# A nanobody at the active-site face of thioredoxin

## The site and the starting interface

The surface around a thioredoxin active site poses a mixed chemical problem. A binder has to cover an exposed tryptophan and its aliphatic neighbours while satisfying nearby backbone groups and acidic side chains, which are costly to remove from water. The target here is a thioredoxin from Bacillota, and the binder is a nanobody (VHH). All structures and binding outcomes below come from a structure prediction model, and none has been measured experimentally.

Target sequence: MTSININKEKFGQLIHKEKPVLVDFWAPWCGYCRRIGAAYEKISEEYSDILIAGKVNIDEEPQIAEAEKIEVIPTLVLYRNGKAIDSIVAPESKIMIENFINEALEK

Starting nanobody: QLQLVESGGGLVQAGGSLRLSCTASGSTGYMGWFRQGPGKEREFVASIGRDGGNIYYVDSVKGRFTISRDNAKNTLYLQMNSLKSEDTAVYYCAAEEKLKHASGIHWGKGTRVTVSS

Co-folded model of the target and the binder:
């Protein structure tokens, strides 16, 4: 509930901000994507002071997925100042996502 | 590598019909059709689950287009009736490859549909 749904207009606006943006690329038919959904929302709440969390539904925004070269879902990408800082493919747990965020931001 | 080959595109007058096919080189999960019209972005058209259920359509094609699949032939279909000029596009087949912990996304090269008035 604390993550936002990202369309093409919002994507361009958000990834150029200095505050980092975490993006979950997903689809409704993807079982593995749904499995991490609750963990992602908890992380969105817990990290709200230091990042913006959003979701891109690749059925609704196929152009974003194509431009960002997303070929496997779920994929989480961390953005800052218009650049993808780091990504993780198919994280299996909240802990894996947390480690990914902390490592990417503290480098 | 999973490959998808579309066929059945062509030139048709408004009000006409076409049937698109997409043959996959192997087993697939969800499959769908997307399209890209002239000067437009790629958009979702329809999708279908492996068992033939979980069918969804974009509102603009409901009642005119029917998605189906034949898993024995690894083939996805789109029956397009009552075609309109705005249906002119390159139509792309998309398919899920089920991976151990993820879904791979595969696209065909597309088949062109032109609807003339």
């Amino acid at each position: 509930m604390t993550s936002i749904n990202i369309n093409k207009e919002k994507f361009g606006q958000l990834i150029h901000k200095e505050k980092p943006v975490l993006v979950d690329f997903w689809a409704p038919w993807c079982g593995y994507c749904r499995r991490i959904g609750a963990a992602y929302e908890k992380i969105s709440e817990e990290y709200s002071d230091i990042l913006i969390a959003g979701k891109v539904n690749i059925d609704e925004e196929p152009q974003i997925a194509e431009a960002e070269k997303i070929e496997v879902i779920p994929t989480l990408v961390l953005y800052r100042n218009g650049k993808a800082i780091d990504s993780i493919v198919a994280p299996e747990s909240k802990i894996m996502i947390e480690n990914f965020i902390n490592e990417a931001l503290e480098k | 590598q999973l490959q998808l080959v579309e066929s059945g595109g062509g030139l048709v007058q408004a009000g006409g019909s076409l049937r698109l096919s997409c043959t996959a080189s192997g087993s697939t999960g969800y499959m769908g059709w997307f399209r890209q019209g002239p000067g437009k972005e790629r958009e979702f058209v329809a999708s279908i689950g492996r068992d033939g259920g979980n069918i969804y359509y974009v509102d603009s094609v409901k009642g005119r287009f029917t998605i189906s699949r034949d898993n024995a032939k690894n083939t996805l279909y789109l029956q397009m009736n009552s075609l309109k000029s705005e249906d002119t596009a390159v139509y792309y087949c998309a398919a899920e490859e089920k991976l151990k912990h993820a879904s791979g996304i595969h696209w065909g090269k597309g088949t062109r549909v032109t609807v003339s008035s």

Residues are numbered sequentially along each chain, without an antibody numbering scheme. In the starting model, the binder's third hypervariable loop, CDR3, runs along several target loops. Binder S103 and I105 form backbone hydrogen bonds with target I73 and E71, respectively, and binder H101 hydrogen-bonds to target E92. Binder Y30, E96 and S103 gather around target W29. In the binder's framework, F34 rests on target D59 and P62, while binder E41 and R42 form salt bridges with target K8 and E66, respectively.

Every mutation is in the binder, and each mutant is compared with its parent, the best design up to that point.

## CDR3 along target I73 and E92

S103G is predicted to bind far worse. The parent's serine lies against target W29 and pairs its backbone with target I73, whereas the mutant has no reliable bound pose. Glycine could make the same backbone bond, so lost packing or extra loop flexibility is the likelier cause.

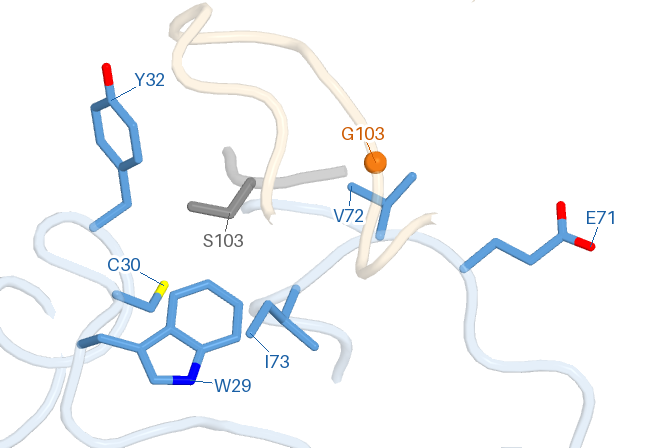
S103G overlaid on the parent's pose near target W29, C30, Y32 and E71 to I73, with the old side chain gray, the new residue orange and the target blue. These views use one predicted model apiece and draw its polar contacts as dashes; the text follows the consensus of the predictions, so the two can differ.

With S103N, predicted affinity also decreases sharply. The model cannot place this mutant with confidence, leaving serine's contacts with target W29 and I73 without a clear replacement. Asparagine remains polar, but its larger amide may not fit where the backbones approach so closely.

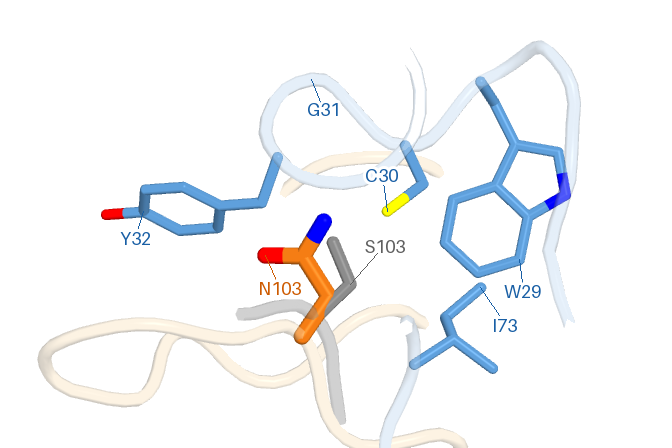
S103N beside target W29, C30, G31, Y32 and I73.

H101L is computed to be strongly unfavorable. Histidine both touches target E92 and hydrogen-bonds to it, and with leucine the docking becomes uncertain. Leucine has comparable bulk but offers a carboxylate no side-chain donor, which may account for the loss. The starting design remains the parent.

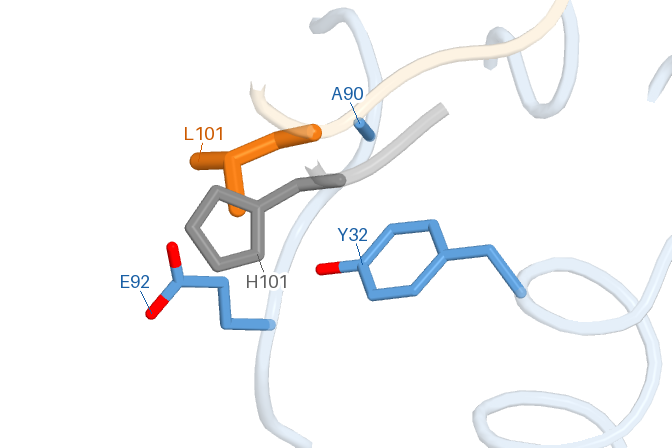
H101L with target Y32, A90 and E92.

## CDR1 beside target W29

Y30Q is predicted to bind better and becomes the parent. Glutamine, in the first hypervariable loop, leans on target W29 as tyrosine does. Elsewhere, binder I105 gains contact with that tryptophan, and binder E41 stops packing against target K8. A slimmer, more flexible side chain may let CDR3 settle closer to the indole ring.

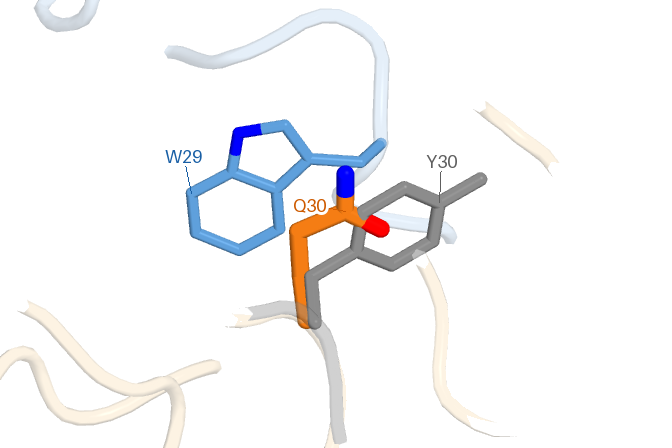
Y30Q next to target W29.

## CDR3 around target V72

A102V, made on the Y30Q parent, is expected to be a much weaker binder. Alanine only grazes target Y32, V72, I73, P74 and A90, and valine yields no dependable complex. Such light contacts could suggest room to fill, but the outcome points to a recess too tight for a branched side chain.

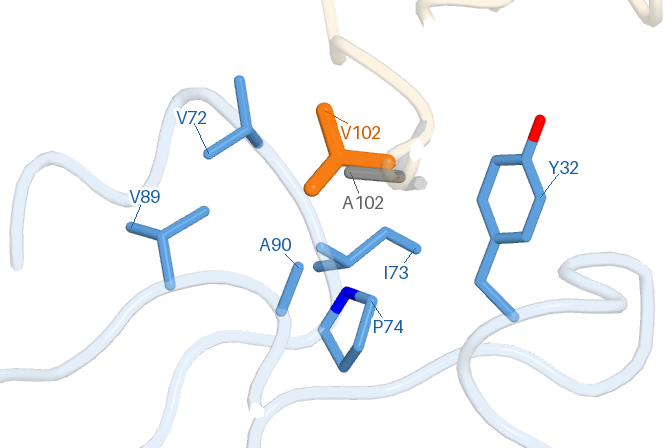
A102V among target Y32, V72, I73, P74, V89 and A90.

G104M leaves predicted affinity about unchanged and is not carried forward. Glycine sits just within reach of target E71 and V72, while methionine packs against the valine. Binder E41 regains its packing with target K8, but binder L99, S103 and I105 lose theirs with target V72, I73 and E71, respectively. The gains and losses appear to cancel.

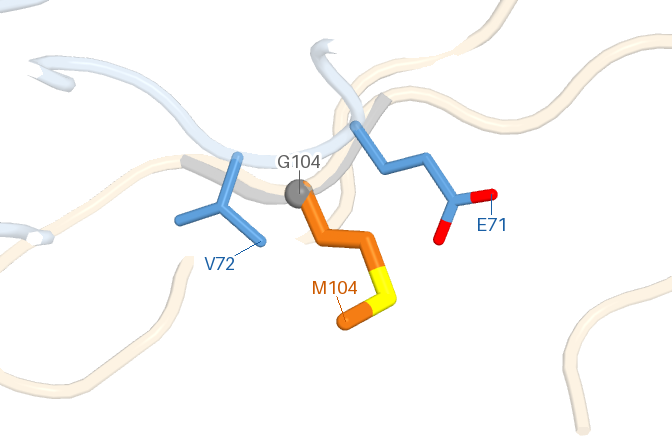
G104M alongside target E71 and V72.

For L99Y, predicted binding is far worse. Leucine makes an aliphatic contact with target V72, and the tyrosine mutant finds no convincing position on the target. A longer, rigid ring with a polar tip may be a poor match for this small nonpolar patch.

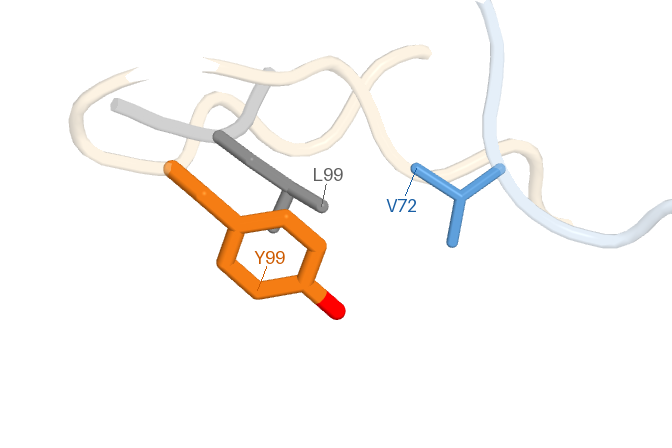
L99Y and target V72.

A102E is computed to be highly unfavorable. Alanine's light contacts around target I73 and P74 give way to an unresolved binding mode. Glutamate would bring a charge into largely nonpolar surroundings, although the valine result suggests that added size alone is enough to cause trouble.

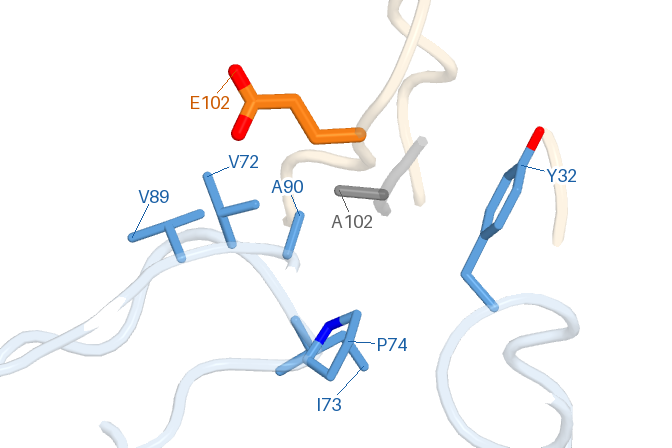
A102E superimposed on the parent's pose, with target Y32, V72, I73, P74, V89 and A90.

## CDR3 from target I58 to Y32

I105Y brings a large decrease in predicted affinity. Isoleucine fits against target W29, I58, E71 and I73. Tyrosine keeps the W29 and I58 contacts and the backbone bond to E71, but loses the packing with E71 and I73, suggesting that a flat ring fits this site poorly. Binder E41, F44 and H101 also lose packing with target Q63, D59 and Y32, respectively. A backbone bond from binder L99 to target Y32 and a contact between binder W107 and target P62 appear, evidently without compensating.

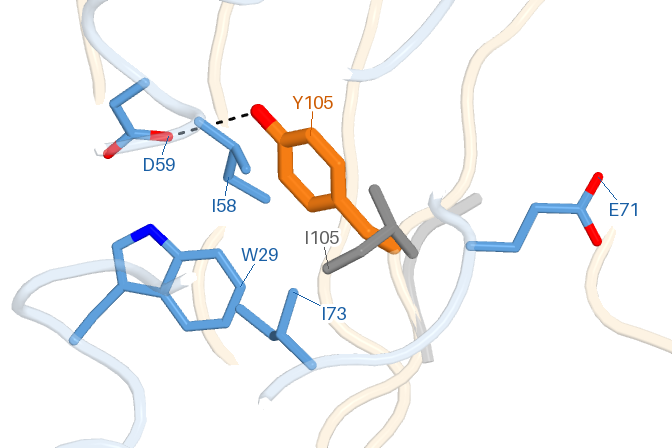
I105Y amid target W29, I58, D59, E71 and I73.

K100T is expected to be a far weaker binder. The parent's lysine hydrogen-bonds to target Y32 through its backbone, while threonine holds no consistent target contact. Binder I105 also leaves target W29, though binder E41 packs against target K8 again. Since the lost bond involves the main chain, β-branched threonine may act by changing the loop's shape.

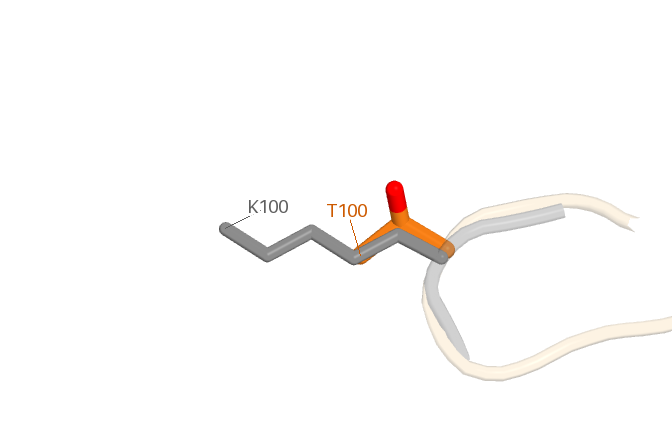
K100T, with no target residue near enough to be shown.

S103N, now on the Y30Q parent, is again predicted to bind far worse. Here serine touches target W29 and I73 as well as bonding to the I73 backbone, and asparagine again prevents a reliable placement. The change at binder position 30 does not seem to make room for it.

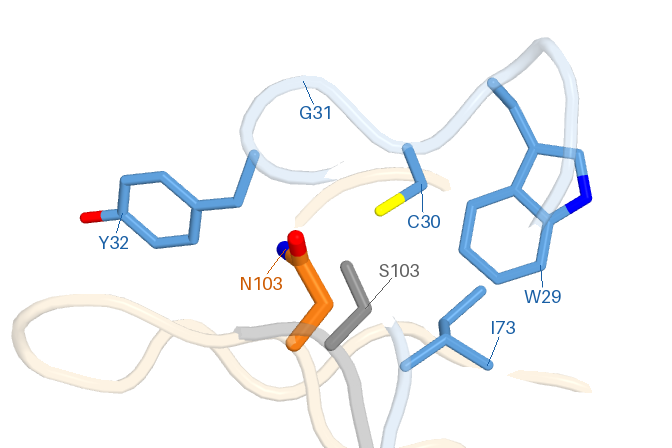
S103N in the Y30Q background, near target W29, C30, G31, Y32 and I73.

Predicted affinity decreases steeply with I105T. No trustworthy pose replaces isoleucine's fit against target W29, I58, E71 and I73. Threonine preserves the β-branch but is smaller and carries a hydroxyl, so branching without sufficient nonpolar surface appears inadequate.

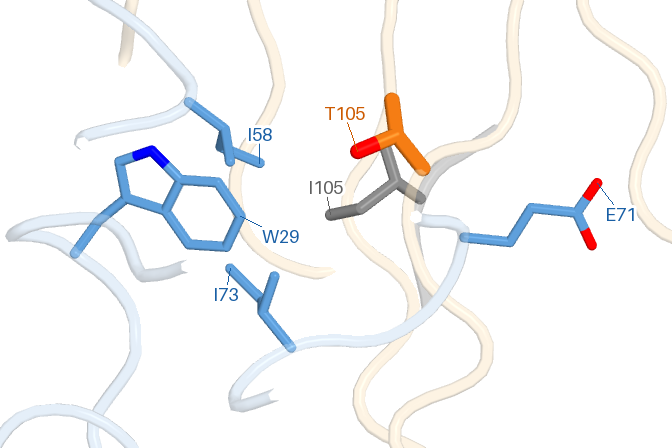
I105T laid over the parent's pose, with target W29, I58, E71 and I73.

H101I is computed to be very unfavorable. Isoleucine touches target A90 in place of histidine's packing with target Y32 and E92 and its hydrogen bond to E92. Binder F44 and S103 also lose packing with target D59 and I73, respectively. As with leucine, a hydrocarbon seems a poor substitute for the polar ring.

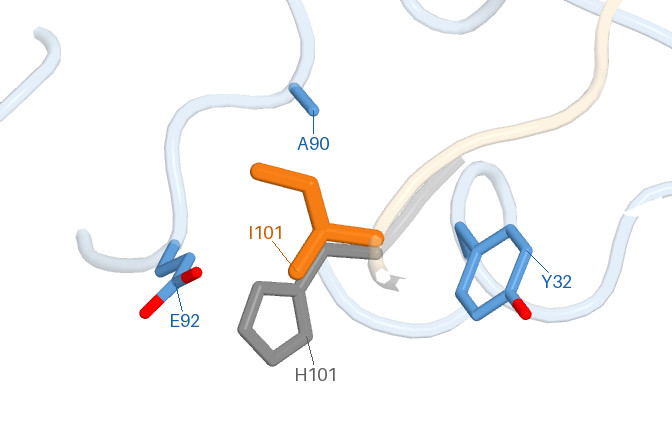
H101I near target Y32, A90 and E92.

H101G is likewise predicted to bind much worse. It removes the side chain that meets target Y32 and E92, and the model no longer settles on a complex. Leucine, isoleucine and glycine all lack histidine's ring and its hydrogen-bonding groups, so either feature, or both, may matter.

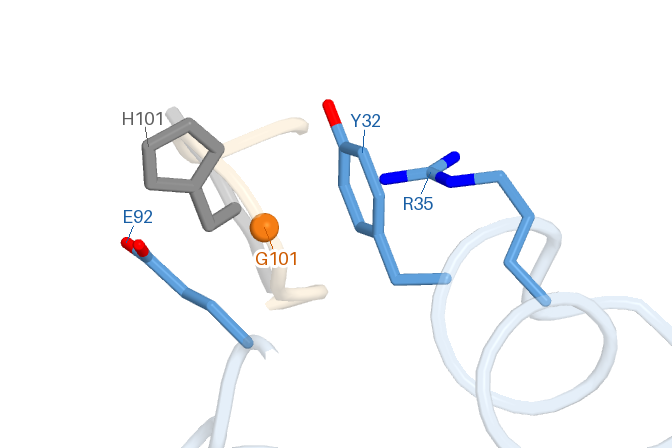
H101G with target Y32, R35 and E92.

## The residues surrounding target W29

S103M is expected to be a much weaker binder. Serine sits snugly against target W29 and I73, whereas methionine leaves the binder's position in doubt. Together with glycine and asparagine, this suggests a narrow size window, in which a side chain is needed but must be small.

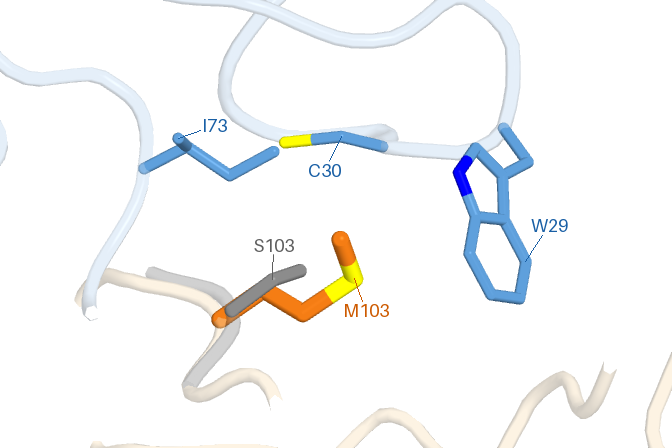
S103M beside target W29, C30 and I73.

Q30S greatly decreases predicted affinity. Serine still touches target W29, as glutamine does, but binder H101, S103 and I105 lose packing with target Y32, I73 and W29, respectively. Of tyrosine, glutamine and serine, only glutamine is accompanied by the contact between binder I105 and the tryptophan. Its intermediate size may best support the seating of CDR3.

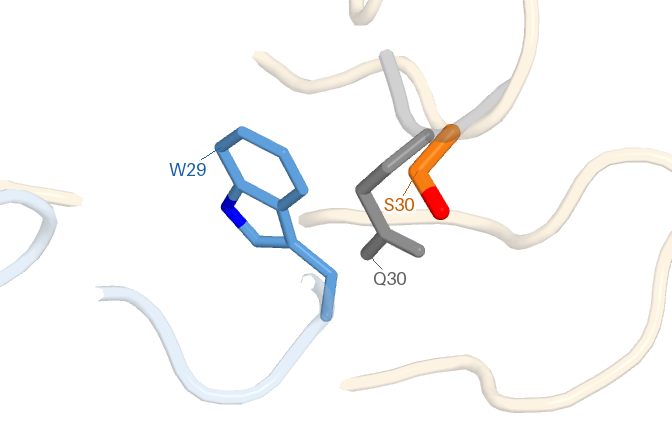
Q30S next to target W29.

For I105R, the computed effect is strongly unfavorable. Isoleucine's packing and its backbone bond to target E71 give way to a poorly defined complex. Arginine might in principle pair with target D59 or E71, but its length and charge probably conflict with the nonpolar patch of target W29, I58 and I73.

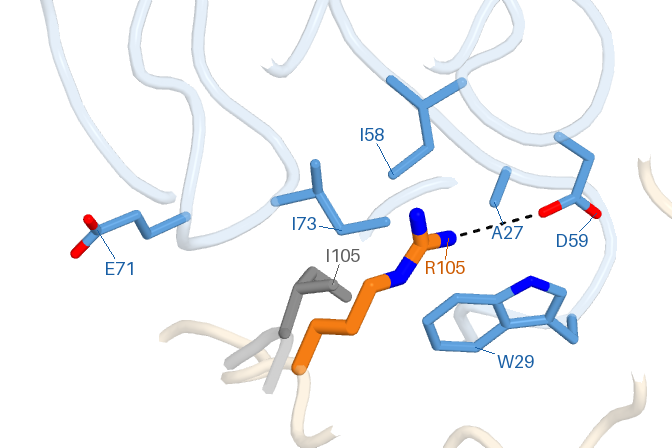
I105R among target A27, W29, I58, D59, E71 and I73.

## The interface periphery and the base of CDR3

Y56I increases predicted affinity and joins Y30Q in the parent. Neither tyrosine nor isoleucine at this position, just past CDR2, keeps a stable contact with the target. Binder E41 recovers its packing against target K8, but it also does so in G104M and K100T without a net benefit. The contacts therefore do not explain the gain.

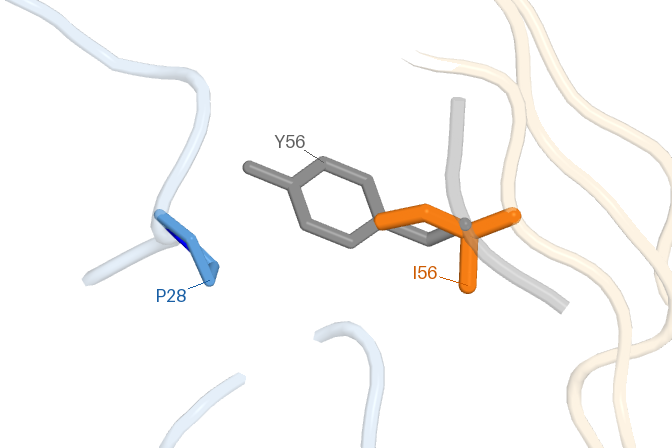
Y56I with target P28.

E96A, made on the Y30Q+Y56I parent, is predicted to bind far worse. Glutamate at the base of CDR3 lies against target W29, and with alanine no credible pose emerges. The glutamate forms no salt bridge to the target, so its value may lie in reaching the indole or in supporting the loop.

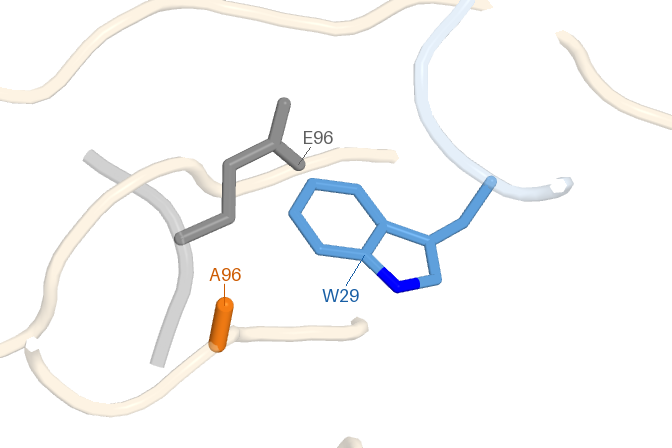
E96A beside target W29.

## The interface as a whole

The best design overall is Y30Q+Y56I, which is predicted to bind better than the starting nanobody and has a confidently modelled interface.

Final sequence: QLQLVESGGGLVQAGGSLRLSCTASGSTGQMGWFRQGPGKEREFVASIGRDGGNIIYVDSVKGRFTISRDNAKNTLYLQMNSLKSEDTAVYYCAAEEKLKHASGIHWGKGTRVTVSS

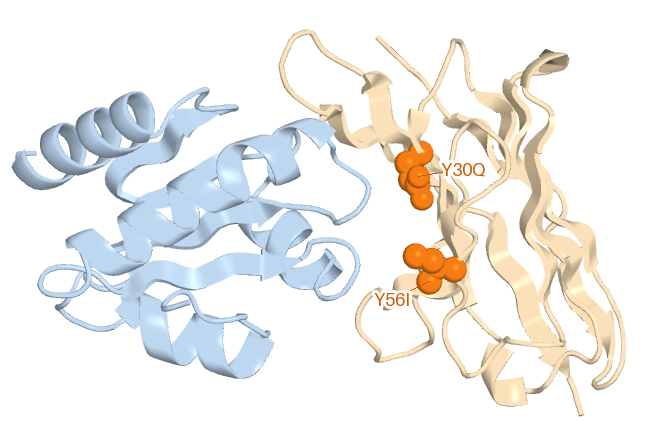
The final complex, with the target pale blue, the binder pale orange and the side chains of Y30Q+Y56I as orange spheres.

The predictions favor a binder that surrounds target W29 and pairs its CDR3 backbone with target E71 and I73. Among the residues compared, this calls for a small serine at binder position 103, a nonpolar isoleucine at 105, glutamine at 30 and the reach of glutamate at 96. Along the rest of the loop, they favor leucine at 99 against target V72, lysine over threonine at 100, a compact alanine at 102, and histidine at 101 beside target E92.

In the framework, binder F34 and F44 cover target D59, and binder E41 and R42 complement the charges of target K8 and E66, although no mutant tests these residues. Isoleucine is preferred to tyrosine at binder position 56 for reasons that remain unclear, and position 104 accepts methionine without predicted benefit.

The changes to avoid in the binder, according to the predictions, are added bulk at 99, 102 or 103, shortened side chains at 30 or 96, glycine at 101 or 103, aliphatic replacements at 101, and an aromatic, polar or charged residue at 105.